# Mutating a minibinder against an Alteromonas death-on-curing toxin

The target is a type II toxin-antitoxin system death-on-curing family toxin from Alteromonas.

Target sequence: MEEVEGIRYLDVDDIIECNKKALAVTPLESFAILDRGKLESAQARPSRLRYYEQCEDVFYLAAAVFISINKAHAFENANKRTGFLASQIFLQINGYHFQPMIEDAIDIAVKVASGDEEHNNEFLLSSWFKAFSNLNEDYESSEQQGVRTLTVPK

Starting binder sequence: NEDDEIKEELIEELKDLLKKMEEAKEKGESVKEIFNKFYASPSYQDIIMLILDAPSDKEVKEMEKLARKIAKLLRQ

The two are predicted to dock like this:
Amino acid sequence: MEEVEGIRYLDVDDIIECNKKALAVTPLESFAILDRGKLESAQARPSRLRYYEQCEDVFYLAAAVFISINKAHAFENANKRTGFLASQIFLQINGYHFQPMIEDAIDIAVKVASGDEEHNNEFLLSSWFKAFSNLNEDYESSEQQGVRTLTVPK
Amino acid sequence: NEDDEIKEELIEELKDLLKKMEEAKEKGESVKEIFNKFYASPSYQDIIMLILDAPSDKEVKEMEKLARKIAKLLRQ
Repeated sequence: MEEVEGIRYLDVDDIIECNKKALAVTPLESFAILDRGKLESAQARPSRLRYYEQCEDVFYLAAAVFISINKAHAFENANKRTGFLASQIFLQINGYHFQPMIEDAIDIAVKVASGDEEHNNEFLLSSWFKAFSNLNEDYESSEQQGVRTLTVPK
Repeated sequence: NEDDEIKEELIEELKDLLKKMEEAKEKGESVKEIFNKFYASPSYQDIIMLILDAPSDKEVKEMEKLARKIAKLLRQ
């Protein structure tokens, strides 16, 4: 995990752990990294999006995590599952609890599984992440915690 | 095989969940509380991940069907 200007990102090892966890539901599928360069590029894309496009929208960045891992196809198996888990962890390490209603989660999963570019884009996915995420009340950045310890929550 | 066993276990878990939610509804008990236990479990995530990868798989289609029935009970 890395923090850059107040936003926390998964590192390559974090994404590899997501792939290993995603494989638990299909134990006959092997773990393998087919292309480490593509994995490294996928890992870097969300922070590059923020830097070059000045995107501060955590939900858009989470969608970029998902799409970048999915499109990279860096793993032998479970690339979509890995993107799904990584995007949830990205939201979590940035203070959001992502909990879609089961019907909406299924609808999005079916659309993403179709492989259709119309349903596999950062804009659609970011809207979904935003709709079903809640800010964790205990979340604070390290810089903000030292300034106000007794104030009324916002 | 082991992958098929996991899918069958998930299907049975969904069937058991649906039955418990139906029974709770008849008794006037909290359906949401029963669902929330499953919703917080690894099984929920596993089902969504399987739909992402293999939506045409026969067992995965059955999981989707059961999950949509569960969603319908939550709306009622």

All structures and binding effects here are computational predictions, not experimental measurements.

## Step 1: Tyr44Lys, Ile48Leu, Ile51Leu and Arg75Leu

In binder helix 3, Tyr44 hydrogen-bonds to the backbone of target Pro100 and rests on Ile102, while Ile48 and Ile51 cover the target's Phe84, Ala105, Ile106 and Ala109. In helix 4, Arg75 forms a salt bridge with target Glu103.

Computed binding goes down sharply. Lys44 only grazes the target, the leucines miss Phe84 and Ala109, and the salt bridge disappears. Polar anchoring and hydrophobic fit probably both suffer, and the starting design remains the parent.

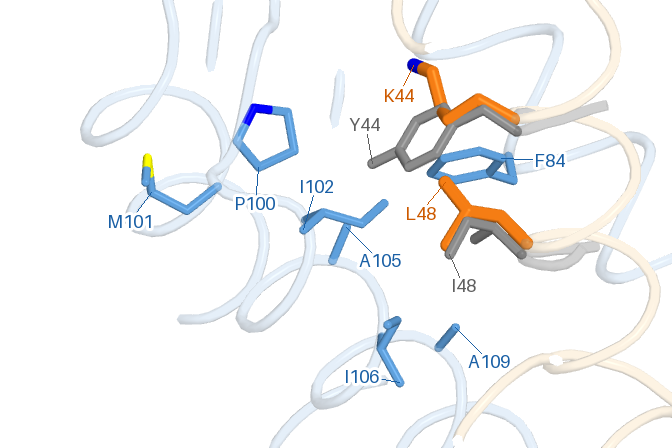
Ile48Leu and Tyr44Lys near target Phe84, Pro100 and Ile102, with old side chains gray, new ones orange and target residues blue. Throughout, dashed lines are the polar contacts of just the one model drawn; the text follows the consensus of the predictions, so the two can differ.

## Step 2: Asp46Val and Asp53Ala

Along binder helix 3, Asp46 lies against target Val25, and Asp53 forms a salt bridge with target Arg81.

The pair is predicted to be very harmful. Val46 still meets Val25, and Ala53 touches target Lys80 and Arg81 but cannot complement their positive charges. That may explain the drop, along with binder Gln45 losing its hydrogen bond to target Gln88.

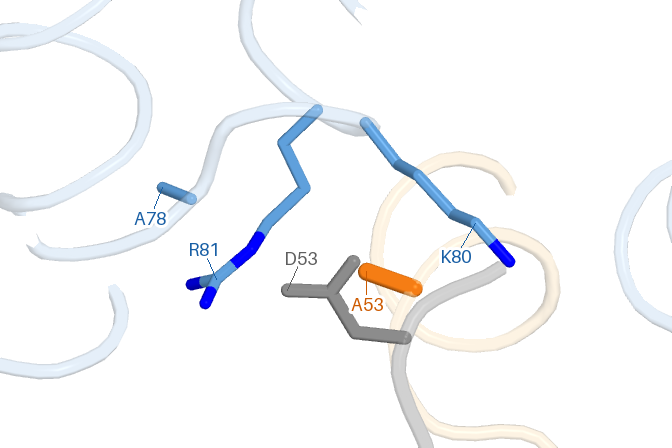
Asp53Ala beside target Lys80 and Arg81.

## Step 3: Glu2Leu, Tyr39Arg, Met49Phe and Asp53Glu

Binder Glu2, in helix 1, touches target Pro27 and Leu28; Tyr39, in helix 2, hydrogen-bonds to the target backbone at Gln99 and Pro100. Met49 nestles among target Ala22, Arg81, Phe84 and Leu85, and Asp53 pairs with Arg81.

This variant is predicted to bind much more weakly. Phe49 and Glu53 keep their predecessors' partners, but Leu2 loses contact and Arg39 bonds only to Gln99, suggesting that the cost lies outside helix 3.

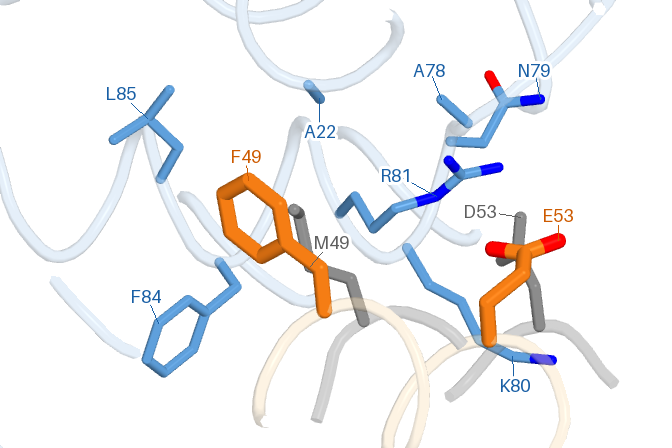
Met49Phe and Asp53Glu with target Ala22, Arg81, Phe84 and Leu85.

## Step 4: Ile6Leu and Leu50Met

Binder Ile6 and Leu50 converge on target Val25 from helices 1 and 3, with Ile6 also reaching target Pro27.

Computed binding falls steeply. Leu6 shifts to target Thr26, and Met50 finds no lasting partner. Both mutations preserve hydrophobicity, so covering Val25 seems to depend on side-chain shape.

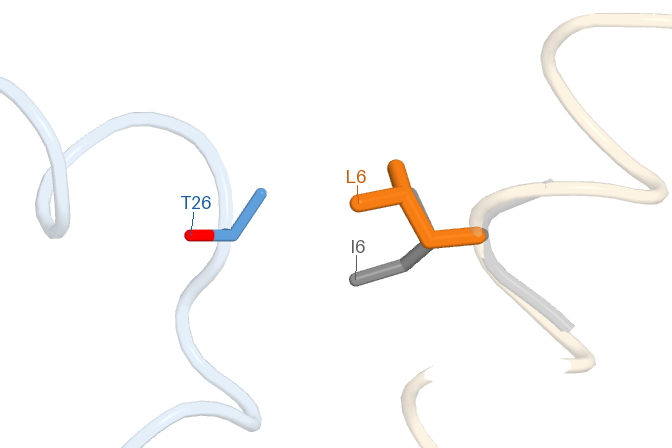
Ile6Leu near target Thr26, with the old binder overlaid on the new pose.

## Step 5: Tyr39Leu and Arg68Lys

Binder Tyr39 lies along target Gln99, Pro100 and Met101. Arg68, in helix 4, leans on target Ile106 and forms a salt bridge with target Asp107.

Together the mutations are predicted to be harmful. Leu39 merely brushes Pro100, and Lys68 makes no consistent contact, so the likely problem is giving up interactions without replacing them.

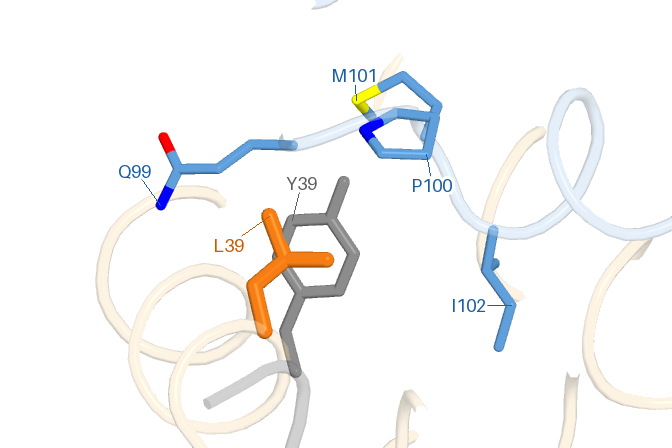
Tyr39Leu alongside target Gln99, Pro100 and Met101.

## Step 6: Asp3His and Gln45Leu

Binder Asp3 touches target Thr26 and hydrogen-bonds to the backbone of target Leu28. Gln45, in helix 3, hydrogen-bonds to target Gln88.

Much weaker binding is predicted. His3 retains only Thr26, while Leu45 settles against target Phe84. The new nonpolar contact apparently cannot repay the lost hydrogen bonds.

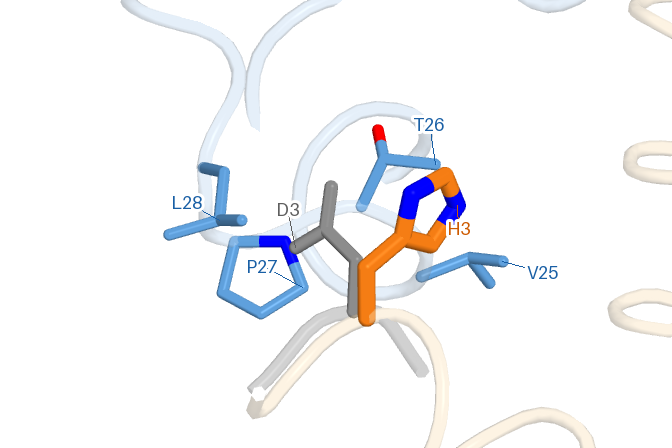
Asp3His next to target Thr26, Pro27 and Leu28.

## Step 7: Phe38Lys and Arg68Lys

Phe38, in binder helix 2, only skims target Ile102, while Arg68 engages target Ile106 and Asp107.

Computed binding goes far down, and the complex cannot be modelled reliably, leaving no contacts to interpret. One possibility is that Phe38 supports the binder's own core, where a charge would be costly.

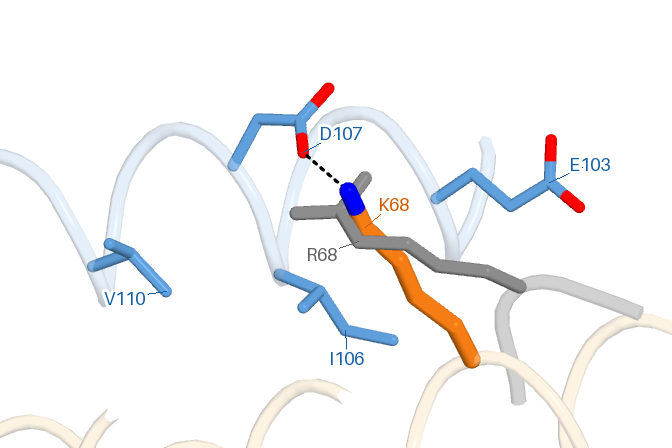
Arg68Lys with target Glu103, Ile106 and Asp107.

## Step 8: Tyr39Met and Glu64Asp

Binder Tyr39 bonds to the target backbone at Gln99 and Pro100, and Glu64, in helix 4, contacts target Ile106.

The variant is predicted to bind more tightly and becomes the parent. Met39 rests against Gln99 without tyrosine's hydrogen bonds, and Asp64 keeps Ile106. Elsewhere, binder Ile51 gains target Ala105 and binder Pro55 gains target Ala109. Snugger seating may explain the benefit, though neither mutation can be credited alone.

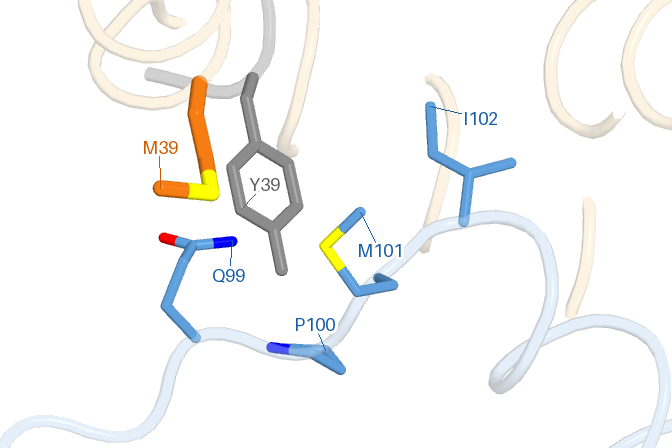
Tyr39Met alongside target Gln99, Pro100 and Met101.

## Step 9: Pro42Ala and Tyr44Arg

Early in binder helix 3, Pro42 touches target Lys154. Tyr44 lies against target Gln99 and Ile102 and hydrogen-bonds to the target backbone at Pro100 and Ile102.

These mutations are predicted to be very harmful, and no dependable binding arrangement emerges. As in step 1, replacing the tyrosine with a flexible, charged side chain may remove an anchor.

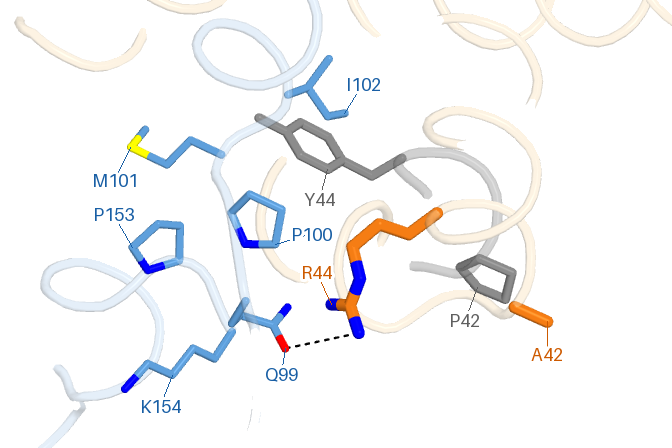
Tyr44Arg and Pro42Ala near target Pro100, Ile102 and Lys154.

## Step 10: Met63Phe and Arg68Lys

In the parent's helix 4, Met63 has no regular target partner, and Arg68 now only grazes target Glu103 and Asp107.

Computed binding goes up, and both mutations are carried forward. Lys68 forms a salt bridge with Glu103. Phe63 just brushes target Ile102, but binder Leu14 and Val60 gain contacts with target Ile102 and Ile106, respectively, perhaps through repacking of the helices. Arg68Lys also appeared in steps 5 and 7, so its effect may depend on its surroundings.

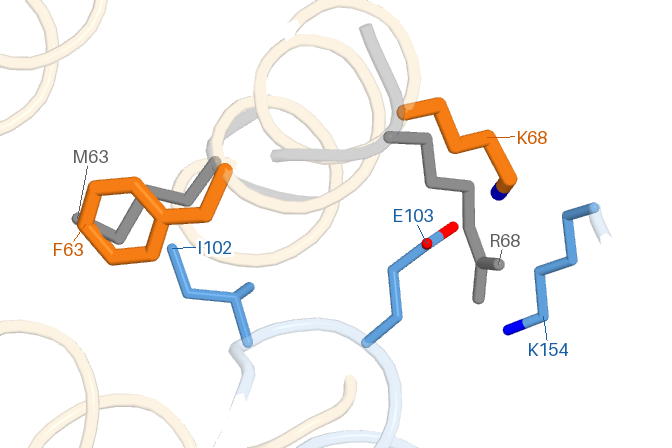
Arg68Lys and Met63Phe near target Ile102 and Glu103, with the old binder overlaid on the new pose.

## Step 11: Asp46Val and Ala67Arg

Binder Asp46 contacts target Val25, while the small Ala67 in helix 4 sits against target Ile102.

The result is predicted to bind far more weakly, although Val46 keeps Val25 and Arg67 adds a salt bridge to target Glu103. Binder Leu14 loses Ile102, and binder Asp3 loses its hydrogen bond to target Leu28. The bulky arginine may be nudging the binder out of position.

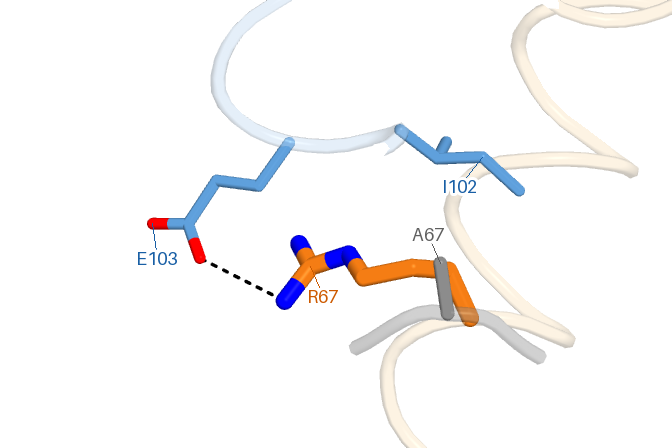
Ala67Arg beside target Ile102 and Glu103.

## Step 12: Phe63Leu and Asp64Glu

Binder Phe63 lightly touches target Ile102. Its neighbour Asp64 contacts target Ile106 and sits near the similarly charged target Glu103.

A large fall in computed binding follows. Leu63 reaches Ile106, but Glu64 nearly leaves it, and binder Tyr44 and Ile51 each lose an interaction with Ile102. With steps 8 and 10, this suggests that the Phe63 and Asp64 combination helps seat neighbouring residues.

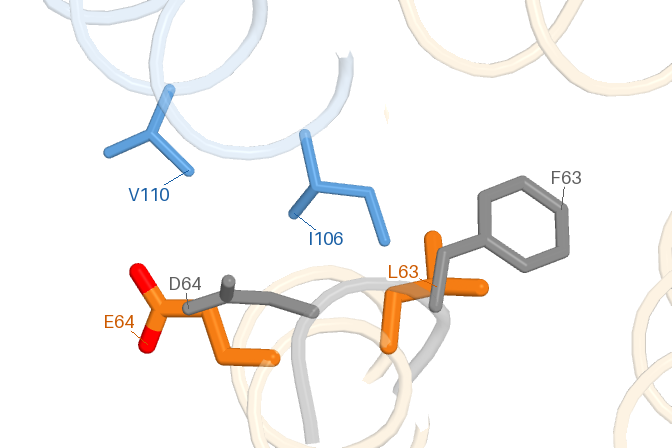
Asp64Glu and Phe63Leu near target Ile106 and Val110, with the old binder overlaid on the new pose.

## Step 13: Leu50Ala and Leu52Met

In binder helix 3, Leu50 covers target Val25, and Leu52 reaches target Phe84, Ala109 and Trp128.

The combination is predicted to be strongly harmful. Ala50 scarcely reaches Val25, while Met52 exchanges Trp128 for target Arg81. As in step 4, uncovering the hydrophobic Val25 is a plausible cost.

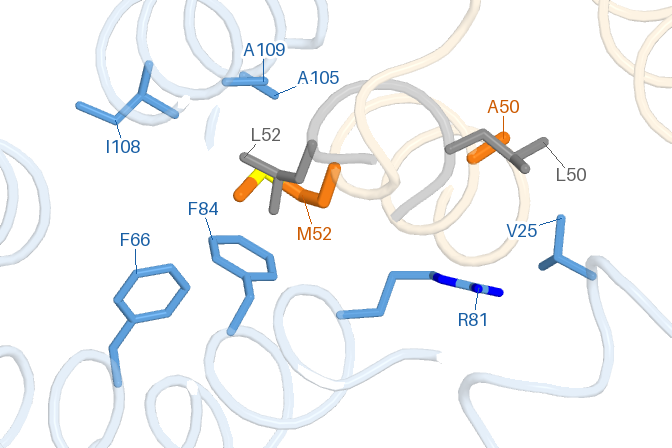
Leu52Met and Leu50Ala with target Val25, Arg81, Phe84 and Ala109.

## Step 14: Asp46Asn, Met49Phe, Leu52Val and Ala71Ser

Binder Asp46 meets target Val25, and Met49 sits among target Ala22, Arg81, Phe84 and Leu85. Leu52 contacts target Phe84, Ala109 and Trp128, while Ala71 in helix 4 hardly reaches target Glu103.

This set is predicted to be helpful and gives the new parent. Asn46 keeps Val25, Phe49 trades Phe84 for Val25, Val52 touches target Lys80 and Phe84, and Ser71 hydrogen-bonds to Glu103. Fuller coverage of Val25 and the added hydroxyl may both contribute. Met49Phe was also in step 3, so it does not guarantee a gain.

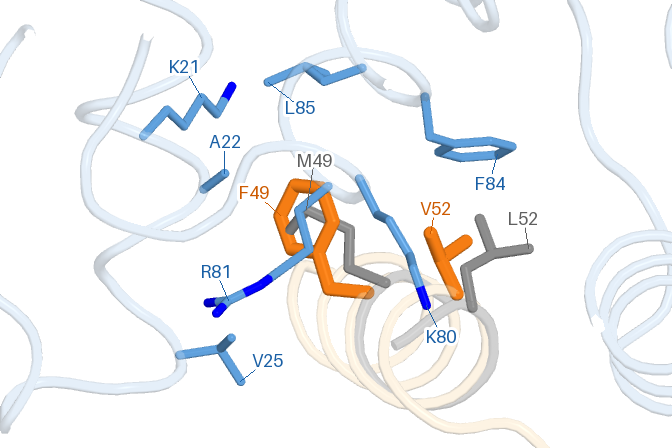
Met49Phe and Leu52Val among target Val25, Lys80, Phe84 and Leu85.

## Step 15: Ile48Leu and Ile51Ala

Binder Ile48 rests on target Phe84, and Ile51 on target Ala105 and Ile106.

Computed binding goes down. Both replacements keep those partners, and Leu48 adds target Pro100, so local contacts do not explain the decline. The cost may be indirect: binder Met39 loses a backbone hydrogen bond to target Gln99, while Tyr44 and Leu50 slip off target Ile102 and Val25.

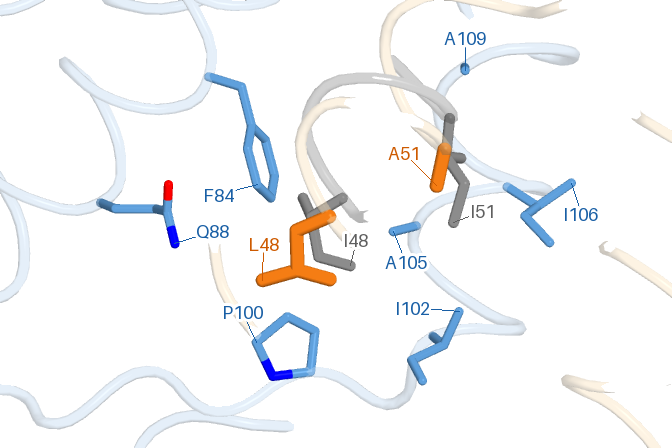
Ile51Ala and Ile48Leu with target Phe84, Pro100, Ala105 and Ile106.

## Step 16: Ile47Tyr, Val52Ile, Pro55Val and Ser71Arg

Binder Ile47 touches target Ile102, and Val52 meets target Lys80 and Phe84. Pro55, in the loop after helix 3, lies on target Ala109 and Val110, while Ser71 bonds to target Glu103.

Far weaker binding is predicted, with no trustworthy model of the complex. Larger side chains may crowd the interface, or losing proline may loosen the loop.

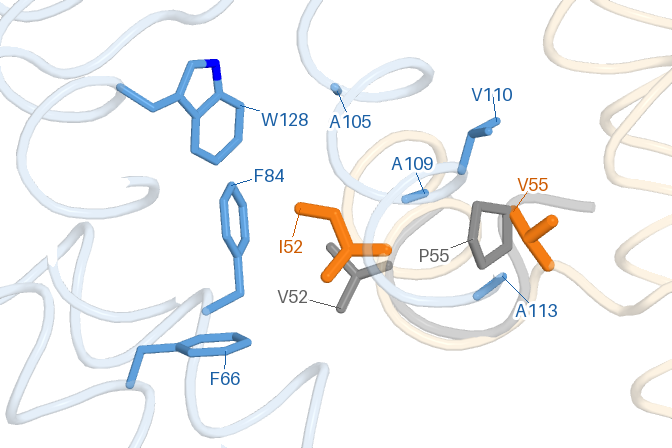
Val52Ile and Pro55Val near target Phe84, Ala109 and Val110.

## Step 17: Ile51Met and Asp53Asn

Binder Ile51 contacts target Ala105 and Ile106. Asp53 makes a backbone hydrogen bond to target Lys80 and a salt bridge with target Arg81.

Computed binding drops heavily, and the binder's placement becomes uncertain. Neutral asparagine cannot form the salt bridge, a possible cause shared with step 2, though the flexible methionine could also contribute.

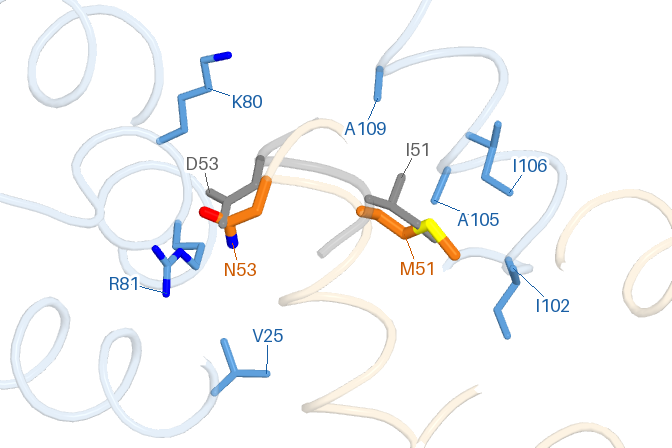
Ile51Met and Asp53Asn near target Arg81, Ala105 and Ile106, with the variant overlaid on the parent's pose.

## Step 18: Glu2Leu, Asp3Tyr, Leu14Trp and Ala67Arg

Binder Glu2 and Asp3 hold the target loop from Thr26 to Leu28, while Leu14 and Ala67 both touch target Ile102.

The mutations are predicted to be highly harmful, and no convincing bound structure is found. Disrupting the loop contacts and crowding Ile102 are both possible causes.

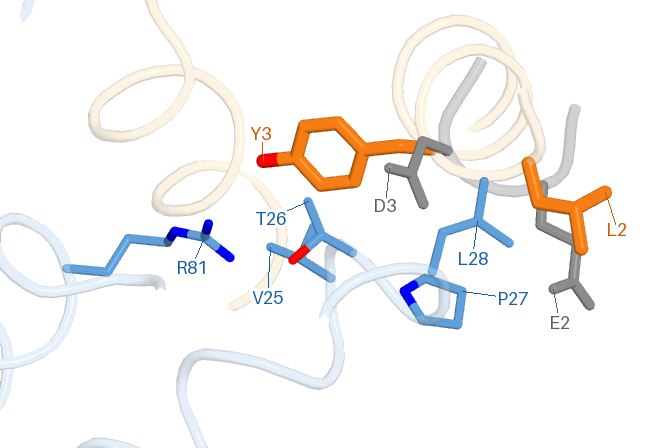
Asp3Tyr and Glu2Leu near target Thr26, Pro27 and Leu28, with the variant overlaid on the parent's pose.

## The final design and what the target favors

The best design comes from step 14 and is predicted to bind much more tightly than the start. It carries Tyr39Met, Asp46Asn, Met49Phe, Leu52Val, Met63Phe, Glu64Asp, Arg68Lys and Ala71Ser.

Final binder sequence: NEDDEIKEELIEELKDLLKKMEEAKEKGESVKEIFNKFMASPSYQNIIFLIVDAPSDKEVKEFDKLAKKISKLLRQ

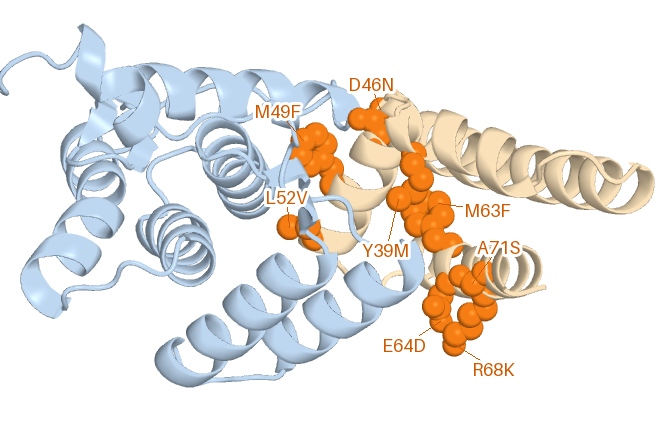
The final complex, with the target pale blue, the binder pale orange and side chains that differ from the start as orange spheres.

The predictions favor a closely fitted hydrophobic surface on binder helix 3. Ile48 and Val52 meet target Phe84, Phe49 and Leu50 cover target Val25, and Ile51 lies on target Ala105 and Ile106. Target Ile102 is surrounded by binder Leu14, Phe38, Tyr44, Ile47 and a small Ala67.

Around this surface, they favor specific polar partners: a negative Asp53 for target Arg81, Gln45 for target Gln88, Ser71 for target Glu103, and Asp3 and Tyr44 for the target backbone at Leu28 and Pro100.

They disfavor variants that neutralize binder position 53, put a positive charge at 38, 44 or 67, place valine at 46, or replace Ile48, Leu50 or Ile51, even conservatively. Because every step combines mutations, these preferences remain inferences from recurring patterns and contacts.